The target is a nonstructural protein from an unclassified member of the Microviridae, and the sequence used may be only one domain of it.

Target sequence: MILTIVATRDIKANAFAQPQFVQNIGHYMRAFSDEVNRKDENNLLWKHPEDFEIYELGKYDDNTAEFILHDKPKQLGVATNYVITKQ

Starting antibody Fv: VH: EVQLVESGGGVVQPGGSLRLSCAASGFTLSKYDMHWVRQAPGKGLEWVSVILISRGVMYYADSVKGRFSISRDDSKNSLYLQMNSLRTEDTALYYCAKDREMDYSGTDDDGYVMDVWGQGTTVTVSS VL: QSVLTQPPSASGTPGQRVTISCSGSSSNIGLLGANWYQQLPGTAPKLLIYSNKKRPSGVPDRFSGSKSGTSASLAISGLQSEDEADYYCAAMDDKLRGVFGGGTKLTVL

Computed backbone of the complex, before any changes:
Amino acid sequence: MILTIVATRDIKANAFAQPQFVQNIGHYMRAFSDEVNRKDENNLLWKHPEDFEIYELGKYDDNTAEFILHDKPKQLGVATNYVITKQ
Amino acid sequence: EVQLVESGGGVVQPGGSLRLSCAASGFTLSKYDMHWVRQAPGKGLEWVSVILISRGVMYYADSVKGRFSISRDDSKNSLYLQMNSLRTEDTALYYCAKDREMDYSGTDDDGYVMDVWGQGTTVTVSS
Amino acid sequence: QSVLTQPPSASGTPGQRVTISCSGSSSNIGLLGANWYQQLPGTAPKLLIYSNKKRPSGVPDRFSGSKSGTSASLAISGLQSEDEADYYCAAMDDKLRGVFGGGTKLTVL
Repeated sequence: MILTIVATRDIKANAFAQPQFVQNIGHYMRAFSDEVNRKDENNLLWKHPEDFEIYELGKYDDNTAEFILHDKPKQLGVATNYVITKQ
Repeated sequence: EVQLVESGGGVVQPGGSLRLSCAASGFTLSKYDMHWVRQAPGKGLEWVSVILISRGVMYYADSVKGRFSISRDDSKNSLYLQMNSLRTEDTALYYCAKDREMDYSGTDDDGYVMDVWGQGTTVTVSS
Repeated sequence: QSVLTQPPSASGTPGQRVTISCSGSSSNIGLLGANWYQQLPGTAPKLLIYSNKKRPSGVPDRFSGSKSGTSASLAISGLQSEDEADYYCAAMDDKLRGVFGGGTKLTVL
């Protein structure tokens, strides 16, 4: 199975969080958008979406343990993209 | 049988409002991302809005943002589009569409996949 | 001016192969791929191809799709008169919004 390697970047810290392995990028992006909109004073994605981005780092083959990394992290989106207008 | 039936279209003056309904049968509507897509007479398809299955997350085309509101009522298994401040360019046939079930084990590219469509309801905005 | 660019028309004769192009960007087709919808005259759109190349049940194998970078292509082999329709490519963008191409009117001569 080929997994996709994703990570959130904190722009102000200039750091990437611990990467995740996901089977489906579209599902990951939907879940990320939900977290951006989860109101919680301890949720920095909700409080400061302008500080966060998401990236694809590469692929991982769990049959061979092979990592196939991109030359540079590929940006999937910025957290402010997902902030909803309250209705 | 999986089916979507739109209703609530009609003729309205500019600045007016309409509420479109989409009744789902054969599936539980709240388990899928749901879309509104419109088609002006003689024109192509234009995506209007989506409501995601979790936490009521909704996105809109720039052309309707701030004027249209998508919602659902799980007890009626129905999707709605509230259209306010209507303009002549909103004249179109409005479809509701069901996204496919997300395959969480899949490795394919997985954007929106509108696998079931209704027949549409016509909205005419004219003075 | 659609975000996804398609030729406005295409044509072929019965039995021929026709391709319809769709040009997008890294923020839509290049991100999550493309789907294709067929719209017969006077009917609702129908899903034809999803995830770049997959066919739903009931779609003949003479319809095929592909993706290269930020572009997608629909191919129809063994063209038949009932294939005369409008064809739309579609994608999801990096803001979780749907986008459609402008559509291609296919005429079978």

The site comprises a helical face running from I25 to N37, the neighbouring loop residues Q23, N24 and R38, a strand at K74 to L76, and a C-terminal patch around N81, Y82 and I84. Binder residues are marked HC (heavy chain) or LC (light chain) and numbered sequentially along each chain, while unmarked residues belong to the target. All structures and effects on binding are computed rather than measured, and may be mistaken.

The first step pairs HC D33E in CDR-H1 with HC M58P in CDR-H2. The aspartate forms a salt bridge with R30, and the methionine only grazes I84 and Q87. Predicted affinity increases, and the variant becomes the current lead. The longer glutamate keeps the bridge and also lies against R30, while the proline rests on I84, although HC R55 loses its salt bridge to D34. Either closer fit could be responsible.

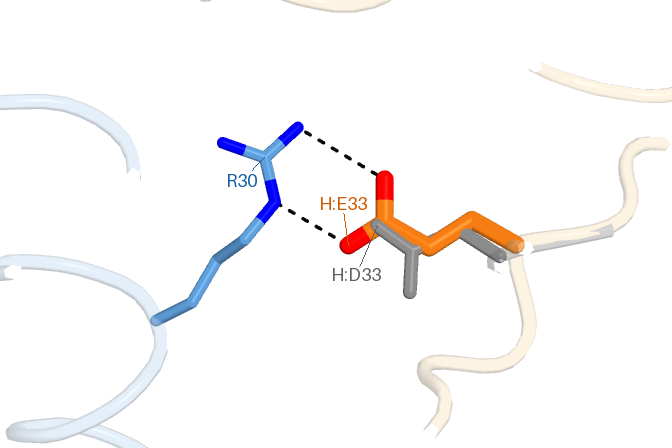
HC D33E beside R30, with the old side chain in gray, the new one in orange and target residues in blue. In every panel, a dashed line is a polar contact in that particular model; the text goes by what most predictions agree on, which may be fewer bonds.

Step 2 combines HC D103K in CDR-H3 with LC D94W in CDR-L3. The heavy-chain aspartate brushes N24, and the light-chain one hydrogen-bonds to Y82 through its backbone. By the model, the variant is less likely to bind, and it is dropped. The lysine's backbone bonds to N24, and the tryptophan keeps the Y82 bond while covering L76, G77 and N81. LC K95 loses contact with N81, perhaps displaced by the large ring, but neither mutation can be singled out.

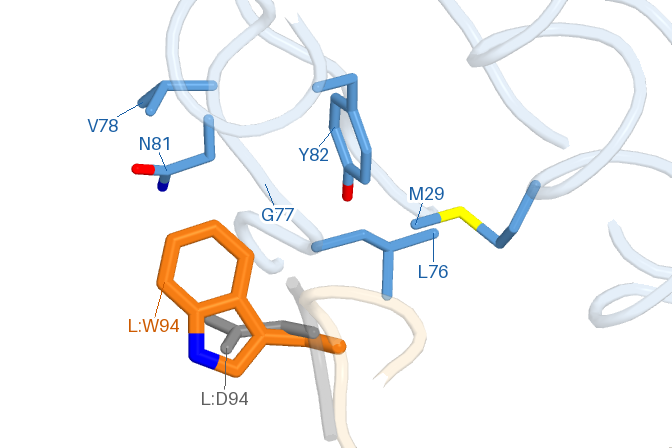
LC D94W with L76, G77, N81 and Y82.

In step 3, HC D110N changes a CDR-H3 aspartate that touches and hydrogen-bonds to N24. Predicted affinity is higher, so the mutation is carried forward. Asparagine preserves both interactions and adds a backbone hydrogen bond to R30, and HC D109 gains a backbone-to-backbone bond with G26. Removing one charge from three consecutive aspartates may let the loop settle against the helix.

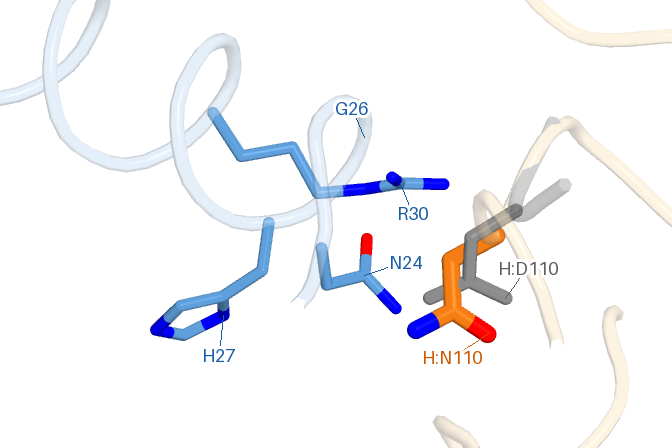
HC D110N with N24, G26, H27 and R30.

Step 4, HC D109L, replaces the residue that now bonds to G26. Predicted affinity decreases, and the current lead stands. Leucine makes only glancing contact with N24 and I25, and the G26 bond disappears. Although that bond uses the main chain, the side chain probably helps set the loop shape it requires.

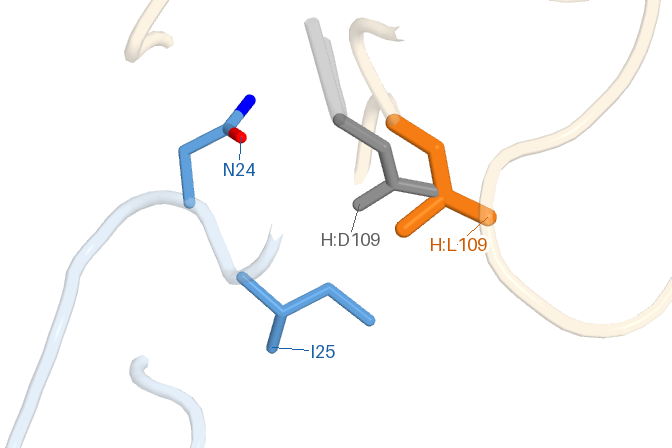
HC D109L near N24 and I25.

HC N110Y, in step 5, exchanges the asparagine that bonds to N24 and R30 for an aromatic ring. The result is less likely to bind, by the model, and is set aside. Tyrosine retains the backbone bond to R30 and still touches N24, but no longer hydrogen-bonds to it. The bonds from HC S54 to D34, HC D103 to N24 and HC D109 to G26 also vanish, suggesting that the added bulk shifts the heavy chain.

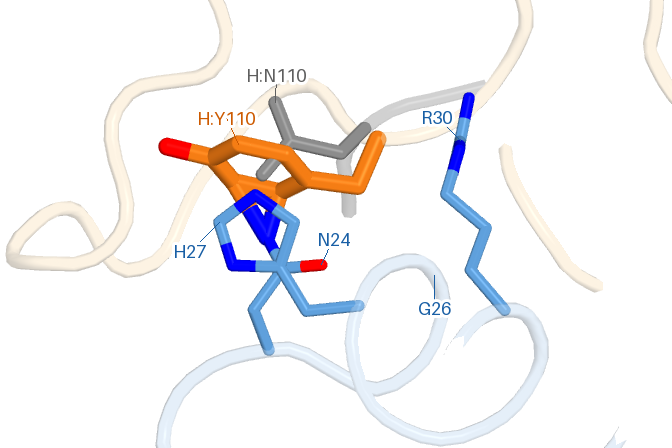
HC N110Y with N24, G26, H27 and R30.

Step 6 introduces HC Y104K, at a CDR-H3 tyrosine lying against H27. Predicted affinity is about the same, and the current lead is retained. Lysine only skims M1 and Q23, so the ring's contact with H27 seems to contribute little.

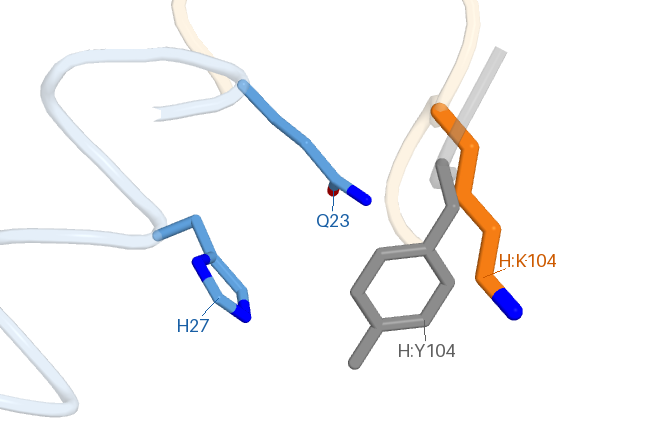
HC Y104K near Q23 and H27.

Step 7 is LC D94P, at the aspartate whose backbone bonds to Y82. Predicted affinity is lower, and the mutation is discarded. Proline keeps that bond and meets L76, but LC L31 comes away from M29 and LC M92 from R30. The rigid ring may reshape CDR-L3 at the expense of neighbouring contacts.

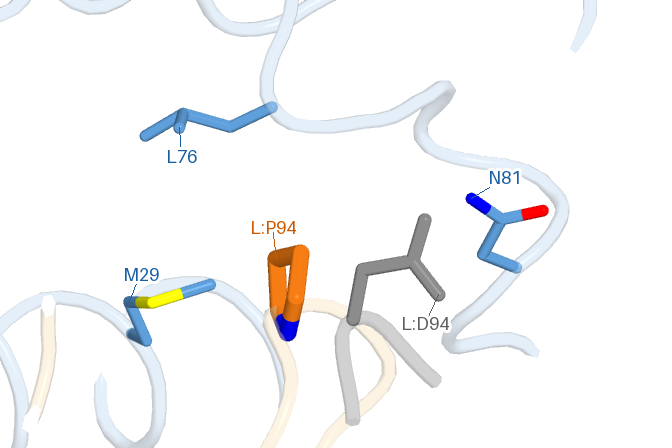
LC D94P with M29, L76 and N81.

Step 8 brings together HC S54D in CDR-H2 and LC L96V in CDR-L3. The serine hydrogen-bonds to D34, and the leucine sits against both M29 and Y82. Predicted affinity decreases sharply, and neither mutation is kept. The aspartate finds no lasting partner, and the shorter valine reaches Y82 but not M29. Repulsion from D34 and poorer hydrophobic filling could each contribute, and a restored salt bridge from HC R55 to D34 does not compensate.

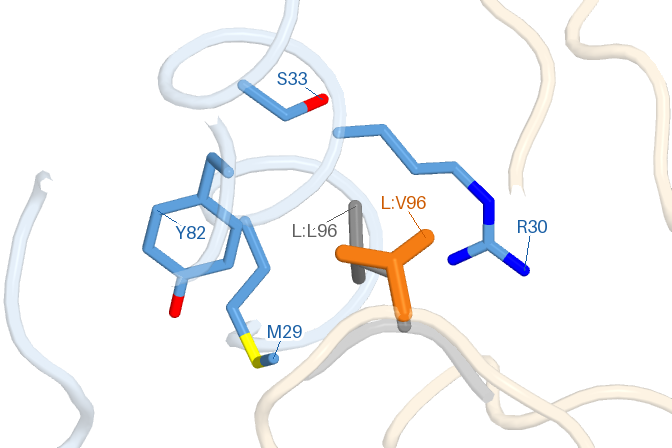
LC L96V with M29, R30, S33 and Y82.

In step 9, HC Y59S shortens a CDR-H2 tyrosine that leans on Y82 and hydrogen-bonds to its backbone. The model rates this variant less likely to bind, leaving the current lead in place. Serine loses steady contact with the target, presumably because it offers neither the ring's surface nor the reach for its hydroxyl.

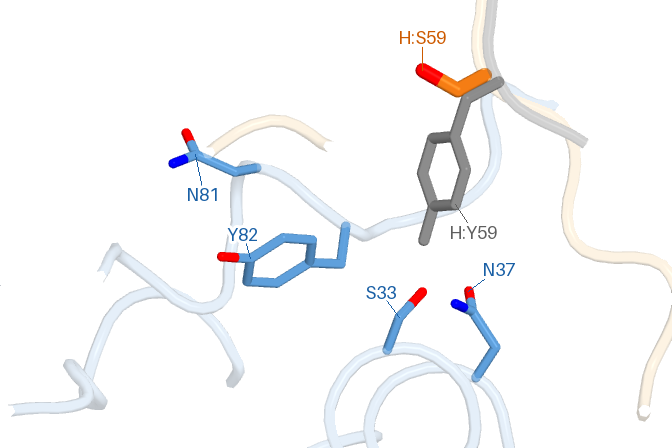
HC Y59S with S33, N37, N81 and Y82.

Step 10, HC S54P, returns to the serine that bonds to D34. Predicted affinity is lower, and the serine stays. Proline makes no persistent contact, and HC R55 slips off R38. Like the aspartate tried earlier, proline has no hydroxyl to donate to D34, which likely accounts for part of the loss.

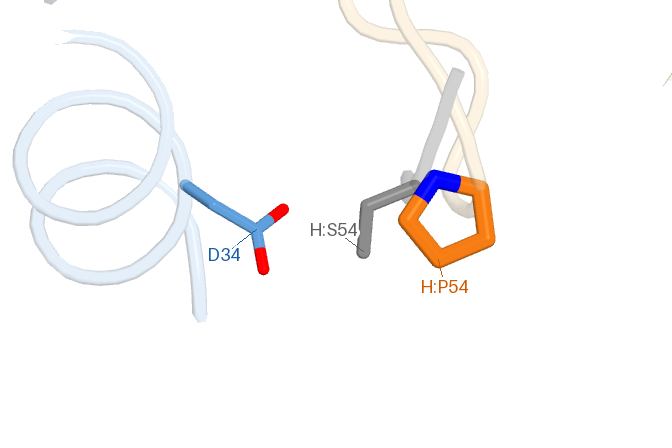
HC S54P beside D34.

LC M92D, in step 11, puts an acid in place of a CDR-L3 methionine that lies against R30. The variant is much less likely to bind, by the model, and is rejected. Aspartate hardly reaches R30 and forms no salt bridge, and the bond from HC D109 to G26 is lost. An arginine offers a broad surface as well as a charge, and this position appears to need a long nonpolar side chain to cover it.

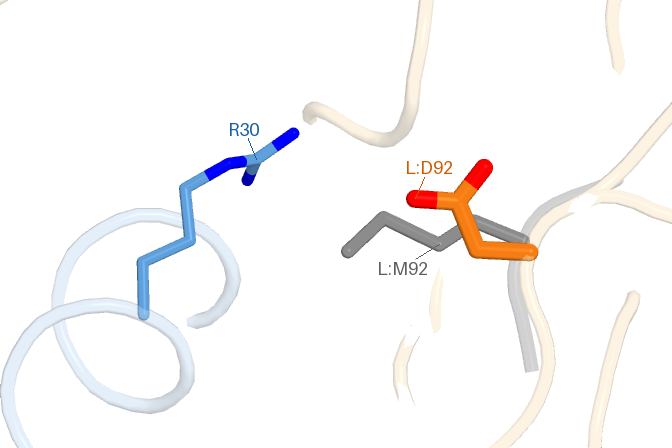
LC M92D beside R30.

Step 12 combines HC Y112W in CDR-H3 with LC L96R. The tyrosine is in marginal contact with R30, while the leucine spans M29 and Y82. Predicted affinity is far lower, and the pair is dropped. The model cannot place this antibody reliably, so no new contacts can be read. Crowding by tryptophan or a charge in a hydrophobic spot could be the cause.

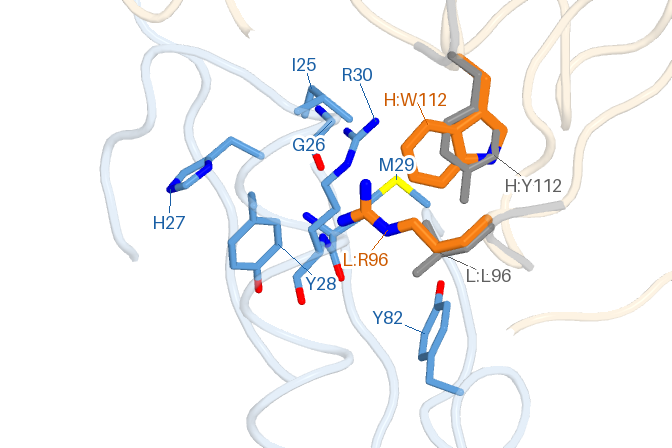
LC L96R and HC Y112W laid onto the earlier design's pose, with I25, G26, H27, M29, R30 and Y82.

Step 13 joins HC D108T in CDR-H3 with LC L31F in CDR-L1. The aspartate lightly touches Q23 and N24, and the leucine contacts M29 and L76. Predicted affinity decreases, so the current lead is unchanged. Threonine gains a backbone bond to N24, and phenylalanine keeps both of the leucine's partners. These contacts do not explain the decline.

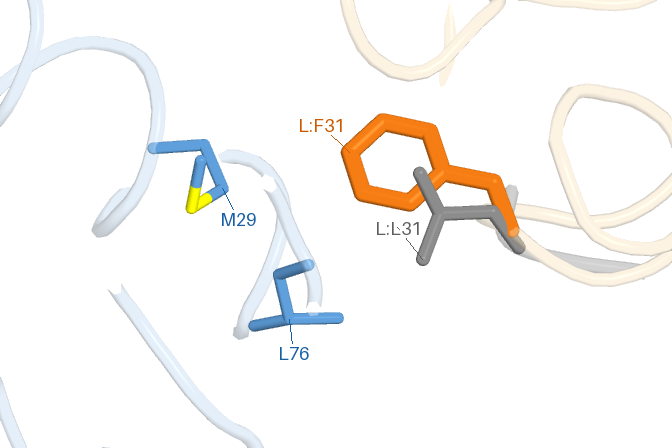
LC L31F with M29 and L76.

In step 14, HC V57N alters a CDR-H2 valine resting on I84. This variant is more likely to bind, by the model, and becomes the current lead. Asparagine maintains the I84 contact and adds a hydrogen bond to D34. A small amide probably suits this boundary between a hydrophobic residue and an acid, since it can engage both.

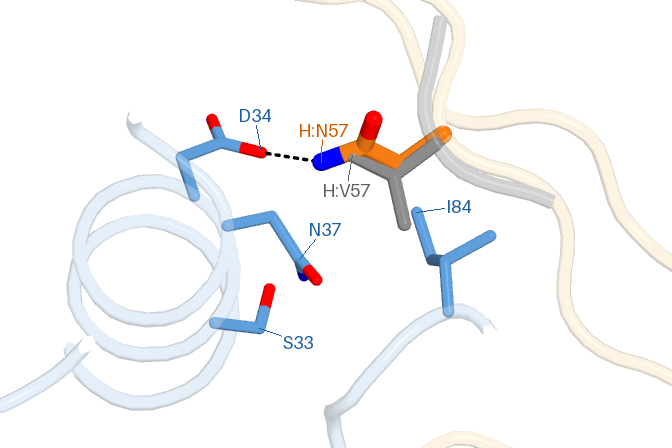
HC V57N with S33, D34, N37 and I84.

Step 15 is LC K95R, at a CDR-L3 lysine that touches N81. Predicted affinity holds roughly steady, and the mutation is not adopted. Arginine makes the same contact, as might be expected of another long, basic side chain.

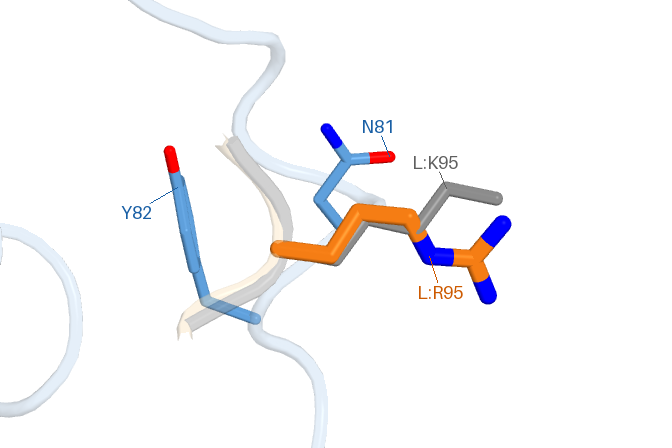
LC K95R with N81 and Y82.

HC R55N, in step 16, shortens a CDR-H2 arginine lying across D34 and R38. The model finds binding about as likely as before, and the current lead is kept. Asparagine only brushes D34. The lost contact may be offset by removing a positive charge near R38, or may simply matter little.

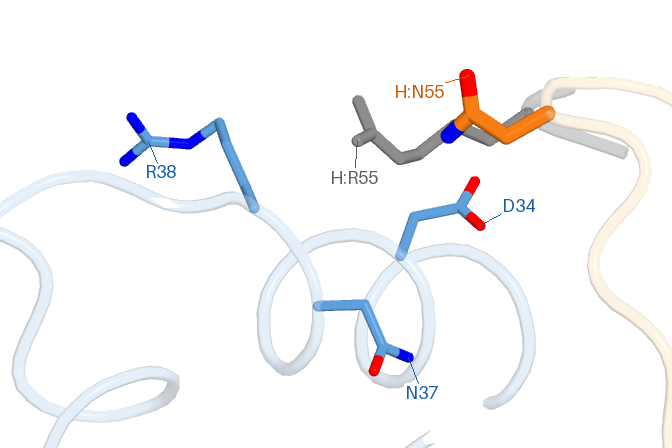
HC R55N with D34, N37 and R38.

Step 17 makes LC L96R alone, again replacing the leucine against M29 and Y82. Predicted affinity falls steeply, and the leucine is retained. Once more no dependable binding pose emerges, probably because this hydrophobic patch cannot accommodate a long, charged side chain. The arginine could therefore account for the outcome of step 12, and the effect of HC Y112W remains unknown.

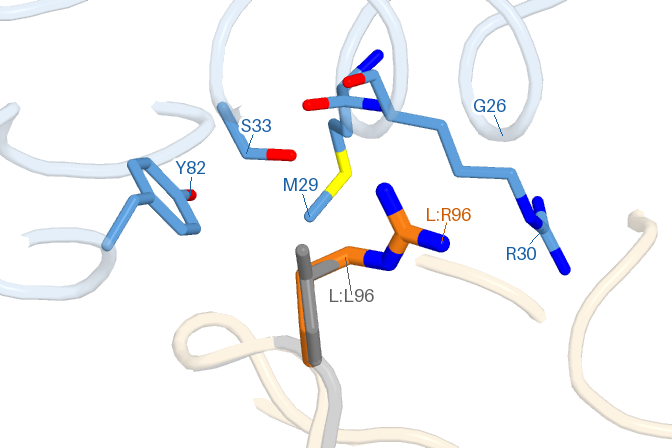
LC L96R laid onto the earlier design's pose, with G26, M29, R30, S33 and Y82.

The best design overall is the one from step 14, carrying HC D33E, V57N, M58P and D110N with an unchanged light chain. Its predicted affinity is far higher than that of the starting Fv, and its interface is modelled with confidence.

Final design: VH: EVQLVESGGGVVQPGGSLRLSCAASGFTLSKYEMHWVRQAPGKGLEWVSVILISRGNPYYADSVKGRFSISRDDSKNSLYLQMNSLRTEDTALYYCAKDREMDYSGTDDNGYVMDVWGQGTTVTVSS VL: QSVLTQPPSASGTPGQRVTISCSGSSSNIGLLGANWYQQLPGTAPKLLIYSNKKRPSGVPDRFSGSKSGTSASLAISGLQSEDEADYYCAAMDDKLRGVFGGGTKLTVL

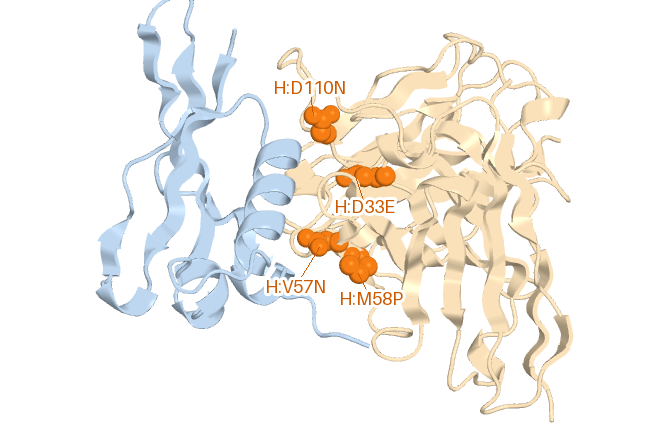
The final complex, with the target in pale blue, the binder in pale orange and side chains that differ from the start as orange spheres.

Against this target, the predictions favor hydrophobic cover of M29 and Y82, with leucine at LC 96 and tyrosine at HC 59. R30 is best met by a methionine at LC 92 together with a salt bridge from HC 33, where glutamate was favored jointly with HC P58 against I84. Small, neutral hydrogen-bonding side chains suit the polar positions: HC S54 and HC N57 for D34, and HC N110 for N24, with HC D109 preserving the backbone bond to G26. HC 55, HC 104 and LC 95 each tolerate the one substitution tried. The predictions most strongly disfavor arginine at LC 96 and aspartate at LC 92, and also argue against proline at HC 54 or LC 94, a short side chain at HC 59, and larger, less polar residues at HC 109 and HC 110.